RelE is a bacterial toxin that represses translation by cutting messenger RNA on the ribosome. Here it is the target for a nanobody, a single antibody domain that binds through three loops, CDR1, CDR2 and CDR3.

The target sequence: MSYTVVLTNPAKKQIRKLPRSVQEQIIFMLEGLSEDPRPYHSTKLVGHQTAWRIKVGQYRVIYDIFDAELVVSVVRAAHRREVYR

The starting nanobody: QVQLVESGGGLVQAGGSLRLACIASGRPVNIYNVAWFRQAPGKEREFVAAISGYLDRTYYGESVKGRFTISRDNAKNTVYLQMNRLKPEDTAVYFCAAGLGGLDGLDRPENYRFWGQGTQVTVSS

A model of the two together, with the target as the first chain:
């Protein structure tokens, strides 16, 4: 059974502002998260219970994994210099 | 795989409104690019509107822009087409279609793998 991947409204707005090719790379990566929310190249964020990060070029996508619900919630996507501000 | 069922078609007077629903089952609708196409007898299939998977970006054919609105309700697993200010020229069978992929060519029927059976919309003058 796969995970349902959803985006918060802020994450949608952030992704829509990115270059078109990055948007497409992020969409492709989200499809992969539905099958495996913790791929080998993802990183659990220190100090957070559910938050993970994945790199897409110069950009970072932050998401929460809710295993009980089988949900991945994408909460932030931004350039690496901005993602933690 | 995802199965699509259209509903909400019917007969309406010119100037009226109608809301079509594309009800998805089997898979969450939010992952798909979903589009409406229409075809009148003797005419080519025409792109009406699309909503992209995940990002909910919307696209409209020139003939319906400003009159029709596409939207998605993930809780009901449904995509809607609100059709306002209907004209006799809007008379057609309306098809809902779903496909995976990127953001290019959402107006192209060949980019959609899954199709509903269609619902008739008839606009009388």
């Amino acid at each position: 059974m796969s995970y349902t991947v959803v985006l918060t409204n802020p994450a949608k707005k952030q992704i829509r502002k990115l270059p078109r090719s990055v948007q497409e790379q992020i969409i492709f990566m989200l499809e992969g998260l539905s099958e495996d929310p913790r791929p080998y190249h993802s990183t659990k964020l220190v100090g957070h219970q559910t938050a993970w990060r994945i790199k897409v070029g110069q950009y970072r996508v932050i998401y929460d994994i809710f295993d009980a619900e089988l949900v991945v919630s994408v909460v932030r996507a931004a350039h690496r210099r901005e993602v933690y501000r | 795989q995802v199965q699509l069922v259209e509903s909400g078609g019917g007969l309406v007077q010119a100037g009226g409104s109608l809301r079509l629903a594309c009800i998805a089952s089997g898979r969450p609708v939010n992952i798909y690019n979903v589009a409406w196409f229409r075809q009148a007898p003797g005419k080519e299939r025409e792109f009406v509107a699309a909503i992209s998977g995940y990002l909910d970006r919307t696209y409209y054919g020139e003939s319906v822009k400003g009159r029709f609105t596409i939207s998605r309700d993930n809780a009901k697993n449904t995509v809607y087409l609100q059709m306002n200010r209907l004209k006799p020229e809007d008379t057609a069978v309306y098809f809902c279609a779903a496909g995976l992929g990127g953001l290019d060519g959402l107006d192209r029927p060949e980019n959609y793998r899954f199709w509903g059976q269609g619902t008739q919309v008839t606009v009388s003058s």

The site spans a helical face of RelE and a neighboring strand. Its hydrophobic patch, made of Val5, Leu7, Ile15, Ile27 and Leu30, is bordered by basic Lys12, Arg16 and Arg20 and acidic Glu24 and Glu31. The nanobody initially covers this patch with Tyr54 and Leu55 from CDR2 and Leu103 from CDR3, while its Asp56 and Asp104 form salt bridges and its Asn30 reaches the strand. Residues are numbered sequentially along each chain, not by an antibody scheme.

Nothing here is measured: the structures are computed, and each effect on binding reflects how a structure prediction model rates the interface. Each variant is built on, and compared with, the best design so far, called the working design.

## Variant 1: D104Y

D104Y leaves predicted binding about the same. The nanobody's Asp104 forms a salt bridge with RelE's Arg20 but also sits near the like-charged Glu24. Tyrosine gives up the bridge and rests against Glu24, and the binder's Leu103 loses a backbone hydrogen bond to Arg20. Relief from repulsion may roughly offset these losses. The starting nanobody remains the working design.

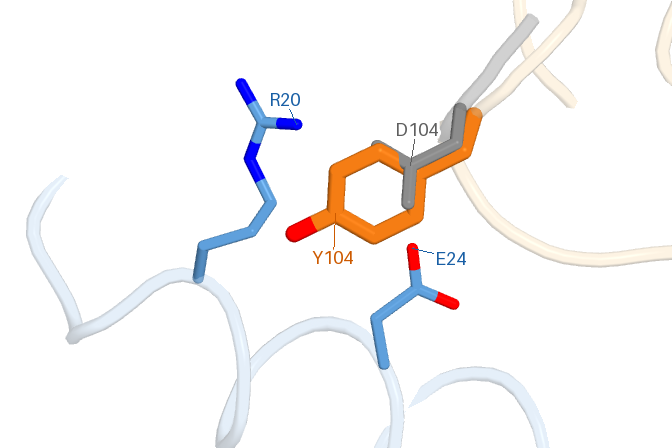
D104Y beside RelE's Arg20 and Glu24, with the old side chain in gray, the new one in orange and target residues in blue. The close-ups each come from a single predicted structure, whose polar contacts are dashed; only those that persist from model to model count as bonds in the text.

## Variant 2: D56R + L103I

Combining D56R + L103I gives a poorer predicted binder. The binder's Asp56 normally pairs with the target's Lys12, while Leu103 lies against Arg20 and Ile27. The variant has no reliable placement on RelE, so its contacts are unknown. An arginine facing Lys12 and Arg16 would plausibly be repelled, but the altered shape at 103 could also matter. Neither substitution is kept.

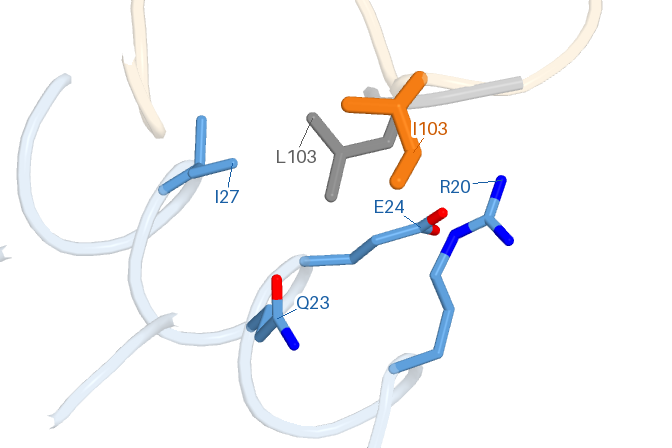
L103I near the target's Arg20, Gln23, Glu24 and Ile27, with the variant laid onto the earlier design's pose.

## Variant 3: L55V + G101I

L55V + G101I is also a poorer predicted binder. Leu55 of the nanobody nestles against RelE's Ile15 and Ile27, and Gly101 only grazes Ile27 and Glu31. With both changed, the model cannot settle on an arrangement. Valine may be too short for the patch, or isoleucine too bulky for a spot that held glycine. Both are dropped.

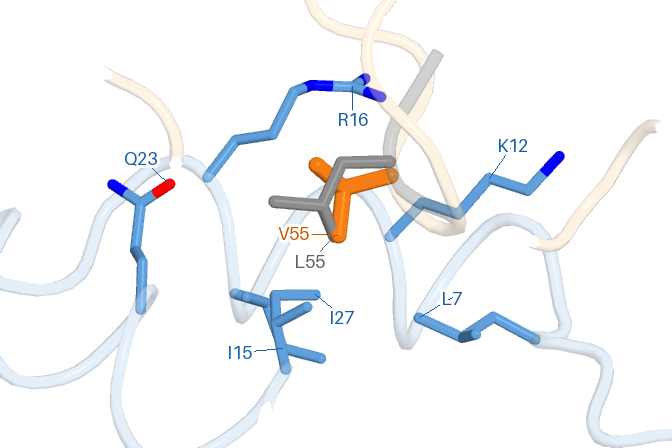
L55V among RelE's Leu7, Lys12, Ile15, Arg16, Gln23 and Ile27.

## Variant 4: L55N + D56N

With L55N + D56N, the nanobody becomes a poorer predicted binder. The pair replaces a hydrophobic contact to the target's Ile15 and Ile27 with a polar amide, and removes the charge that attracts Lys12. Either could explain why no trustworthy complex emerges. The working design is unchanged.

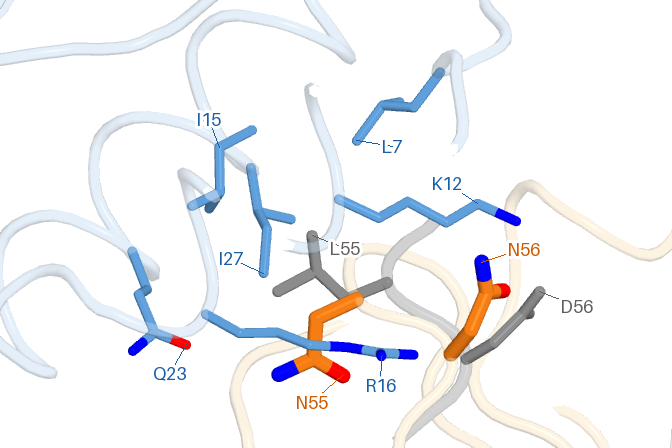
L55N + D56N laid onto the earlier pose, near target residues including Lys12, Ile15, Arg16 and Ile27.

## Variant 5: I31R + L55I

I31R + L55I makes a far better predicted binder. In CDR1, Ile31 has no consistent contact with RelE, whereas Arg31 reaches the target's Glu31 and forms a salt bridge. Ile55 retains leucine's contacts with Ile15 and Ile27 and its backbone hydrogen bond to Arg16, and now also presses against Arg16 and Gln23.

Nearby, the binder's Tyr54 gains a hydrogen bond to Glu31 while losing contact with Ile27, and Asp56 fits more closely against Lys12. A new charge pair and broader packing are both plausible contributors, though their shares cannot be separated. This becomes the working design.

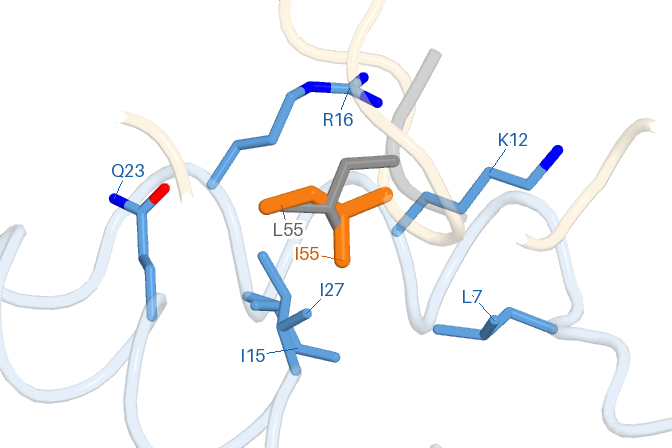
L55I surrounded by the target's Leu7, Lys12, Ile15, Arg16, Gln23 and Ile27.

## Variant 6: N30T + D56L

A far poorer predicted binder results from N30T + D56L. The nanobody's Asn30 hydrogen-bonds to the backbone of RelE's Val5, and Asp56 pairs with Lys12. Leucine cannot form that salt bridge, and threonine may not reach the strand. These are inferences, since the variant's position is too uncertain to read, and it is set aside.

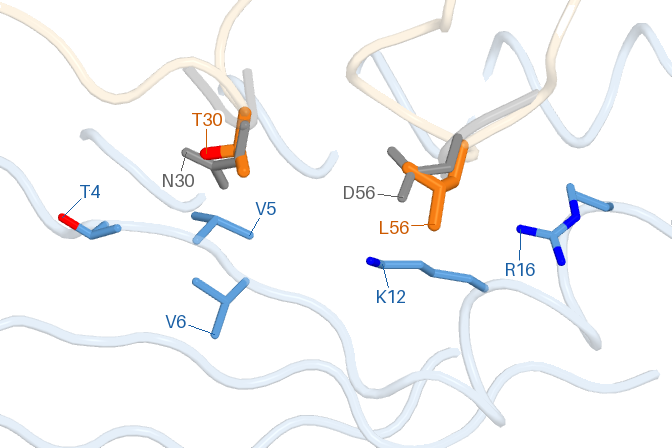
N30T + D56L laid onto the earlier pose, with RelE's Thr4, Val5, Val6, Lys12 and Arg16.

## Variant 7: D104S

On its own, D104S yields a better predicted binder. Serine gives up the salt bridge to the target's Arg20, but turns an unfavorable approach to Glu24 into a hydrogen bond. The binder's Tyr54 regains contact with Ile27, while Leu103 loses its backbone bond to Arg20.

Tyrosine also removed the charge here, in an earlier design, without a gain. That suggests the benefit involves a small hydroxyl side chain suited to Glu24, beyond simply being neutral. Ser104 joins the working design.

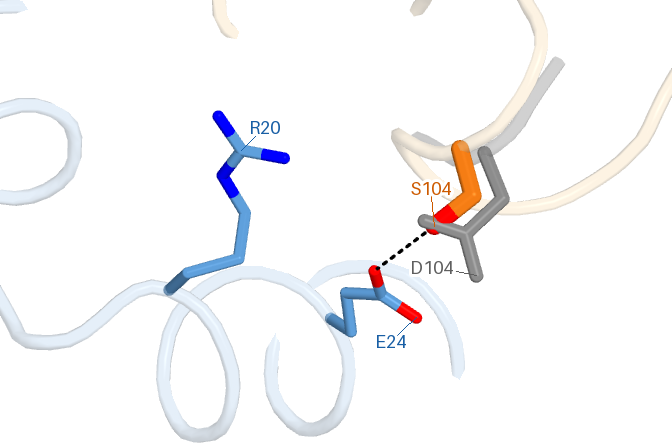
D104S with the target's Arg20 and Glu24.

## Variant 8: G53D + Y54F

G53D + Y54F is a far poorer predicted binder, and it sits differently on RelE. In the working design, Gly53 skims the target's Ile27, while Tyr54 spreads across Val5, Leu7, Ile27 and Leu30 and hydrogen-bonds to Glu31. In the new pose, Phe54 contacts Leu7, Lys12, Ile15, Arg16 and Ile27, and Asp53 lies loosely by Lys12 and Arg16.

Losing the tyrosine hydroxyl may release the loop from Glu31, or the added negative charge may draw it toward the basic residues. Neither substitution is carried forward.

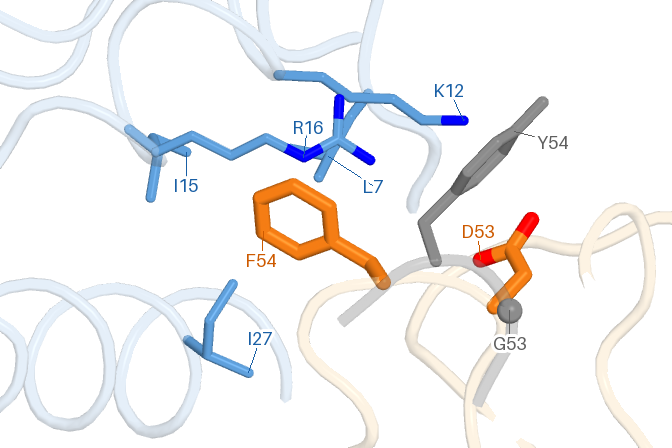
G53D + Y54F near RelE's Leu7, Lys12, Ile15, Arg16 and Ile27, with the old binder laid onto the new pose.

## Variant 9: D56Y + S104T

Pairing D56Y + S104T produces a far poorer predicted binder, with no dependable docking arrangement. Tyrosine removes the charge facing the target's Lys12. Threonine retains a hydroxyl that might serve Glu24, but adds a methyl group. The lost salt bridge seems the likelier cause, though the pair cannot establish that. The working design stands.

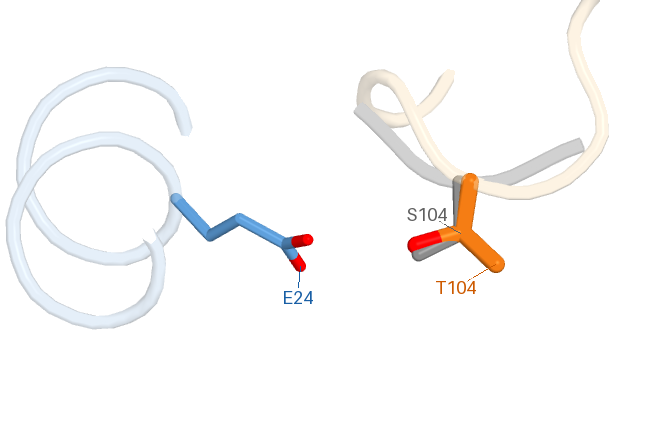
S104T beside the target's Glu24, with the variant laid onto the earlier pose.

## Variant 10: R31S + D56V

R31S + D56V likewise gives a far poorer predicted binder. It removes the charged groups behind two salt bridges, from the binder's Arg31 to RelE's Glu31 and from Asp56 to Lys12. These may help orient the nanobody around the hydrophobic patch, which would explain why its placement becomes uncertain. Both substitutions are discarded.

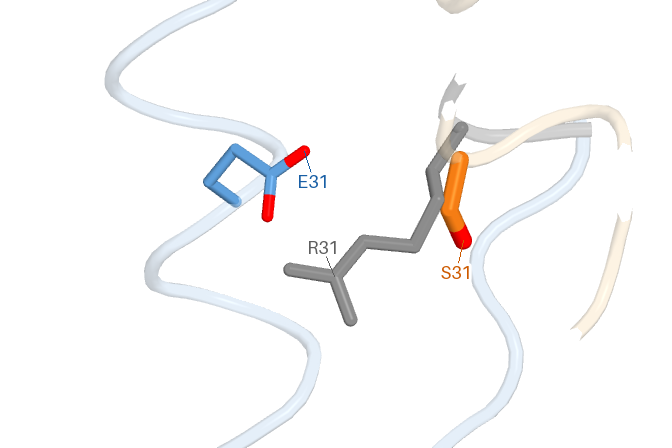
R31S and RelE's Glu31, with the variant laid onto the earlier pose.

## Variant 11: Y54S

The single substitution Y54S makes a far poorer predicted binder. Serine keeps a hydroxyl but lacks the ring that covers the target's Val5, Leu7, Ile27 and Leu30, and is probably too short to reach Glu31. The model finds no convincing complex. Because nothing else changes, this points directly to the importance of Tyr54, which stays.

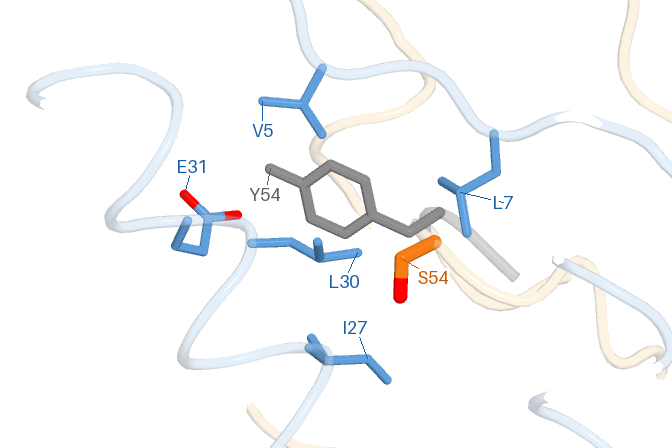
Y54S laid onto the earlier pose among the target's Val5, Leu7, Ile27, Leu30 and Glu31.

## Variant 12: Y54S + L100E

Y54S + L100E is again a far poorer predicted binder. The nanobody's Leu100 only brushes RelE's Glu31, and a glutamate there might be repelled. However, Y54S alone already leaves the pose unresolved, so the same result here shows only that L100E does not rescue it. Neither is adopted.

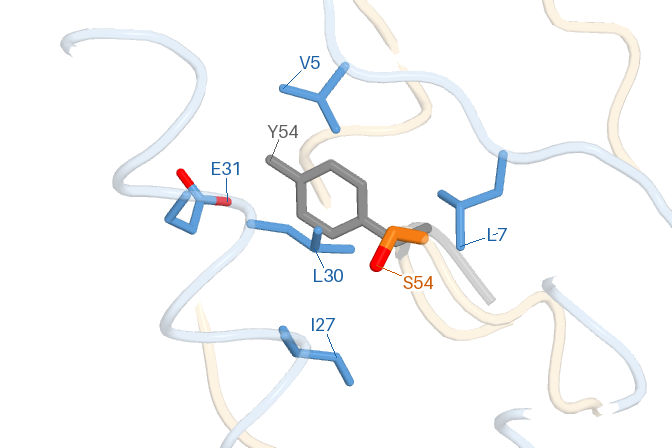
Y54S from this double variant, laid onto the earlier pose by RelE's Val5, Leu7, Ile27, Leu30 and Glu31.

## Variant 13: G53R + R57T

G53R + R57T gives a better predicted binder. Where Gly53 scarcely meets the target, Arg53 lies along Ile27 and forms another salt bridge to Glu31. Arginine suits such a boundary, with a hydrocarbon stem for the patch and a charged tip for its edge.

The binder's Arg57, meanwhile, rests on RelE's Arg16 and close to Arg20. Threonine gives up most of that contact but removes the like charge, and Ile55 loses contact with Gln23. Added attraction, reduced repulsion or both could explain the gain. The pair enters the working design.

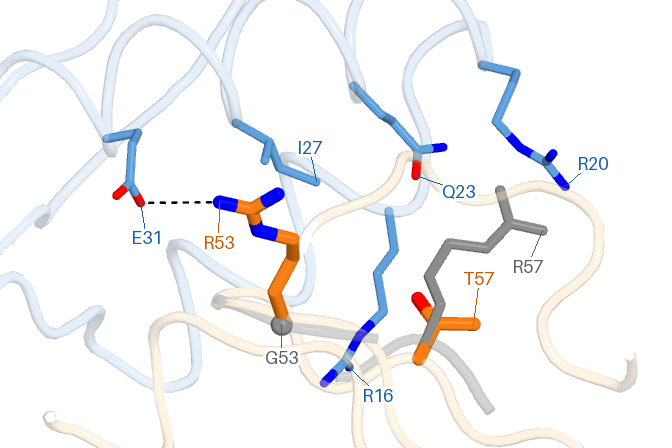
G53R + R57T with the target's Arg16, Arg20, Gln23, Ile27 and Glu31.

## Variant 14: G99S

G99S is neither a clearly better nor a clearly poorer predicted binder. Glycine and serine at this CDR3 position both lack any persistent contact with RelE, so there is little for the interface to gain or lose. The working design keeps Gly99.

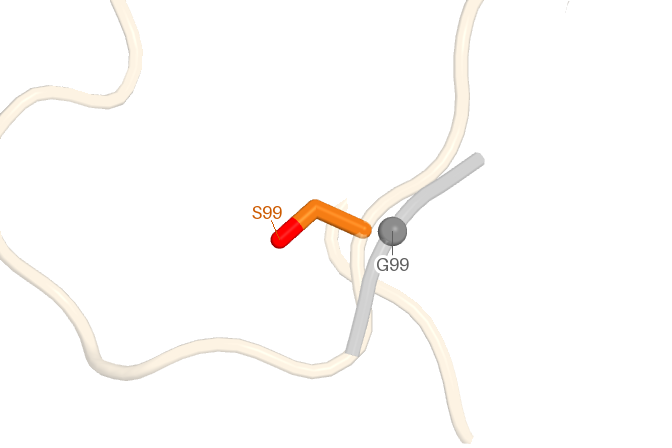
G99S, with no target residue close enough to be drawn.

## Variant 15: N30R + G102P

The variant N30R + G102P is a poorer predicted binder. Arg30 preserves the hydrogen bond to the backbone of the target's Val5 and adds contact with Val6, while Pro102, like glycine, only grazes Glu24. The binder's Ile55 and Thr57 gain contacts with Gln23, but Tyr54 loses Ile27.

These contacts do not clearly explain the decline, although proline could strain the loop. Neither substitution is retained.

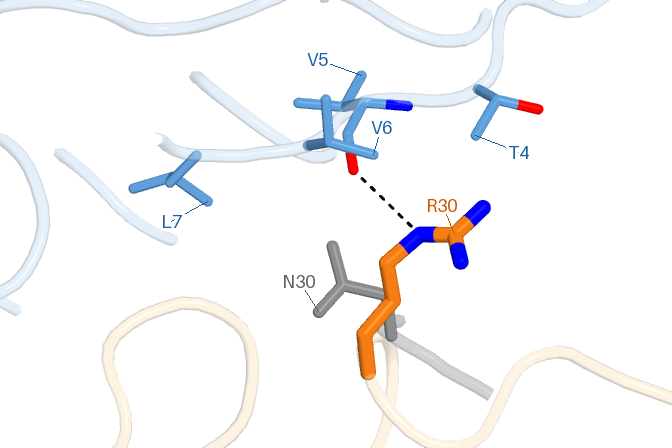
N30R beside RelE's Thr4, Val5, Val6 and Leu7.

## Variant 16: N30R + D107G

N30R + D107G also makes a poorer predicted binder. This time Arg30 leans on the target's Thr4 and loses the bond to Val5, while position 107 has no stable contact before or after. The binder's Ile55, Thr57 and Ser104 gain contacts with Gln23, Arg16 and Arg20, respectively, yet Tyr54 again loses Ile27.

Arginine at 30 may disturb the seating of Tyr54 in both variants, but it is never tested alone. The working design stays as it is.

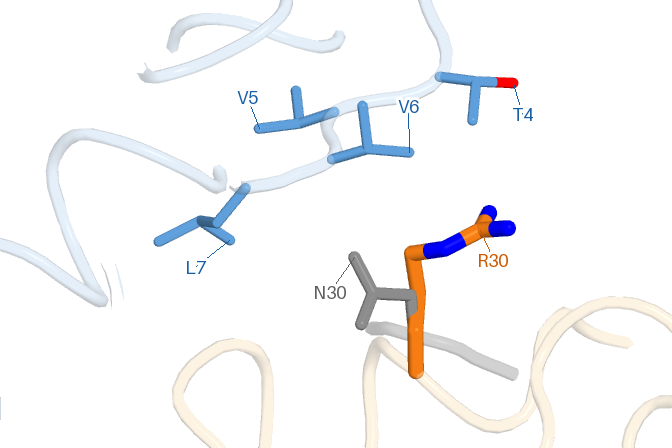
N30R from this variant, with the target's Thr4, Val5, Val6 and Leu7.

## What the predictions favor against RelE

The best design carries I31R + G53R + L55I + R57T + D104S. It is a far better predicted binder than the starting nanobody, and its interface is modelled with confidence.

The final sequence: QVQLVESGGGLVQAGGSLRLACIASGRPVNRYNVAWFRQAPGKEREFVAAISRYIDTTYYGESVKGRFTISRDNAKNTVYLQMNRLKPEDTAVYFCAAGLGGLSGLDRPENYRFWGQGTQVTVSS

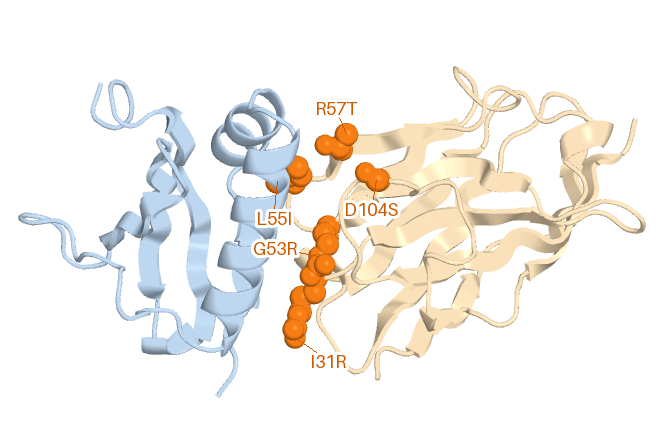
The final complex, with RelE in pale blue, the nanobody in pale orange and side chains that differ from the start as orange spheres.

The predictions favor a hydrophobic center supplied mainly by CDR2. The binder's Tyr54 has the clearest support, with its ring over RelE's Val5, Leu7, Ile27 and Leu30 and its hydroxyl bonded to Glu31. Beside it, a side chain the size of isoleucine at 55 covers Ile15 and Ile27. From CDR3, Leu103 lies across Arg20, Gln23, Glu24 and Ile27.

Around that center, they favor matching the local charge. Arginines at binder positions 31 and 53 meet the target's Glu31, Asp56 meets Lys12, and a small, neutral Ser104 suits the space near Glu24 and Arg20. Asn30 holds the backbone of the strand at Val5.

The changes to avoid are shrinking Tyr54 and, more tentatively, placing a positive charge at 57 or a negative one at 104. Every variant that replaces Asp56 or Asn30, or shortens position 55, is a poorer predicted binder, though always with a second substitution present. Extra contacts are no guarantee of improvement: the predictions favor those that keep the patch covered and give the surrounding charges suitable partners.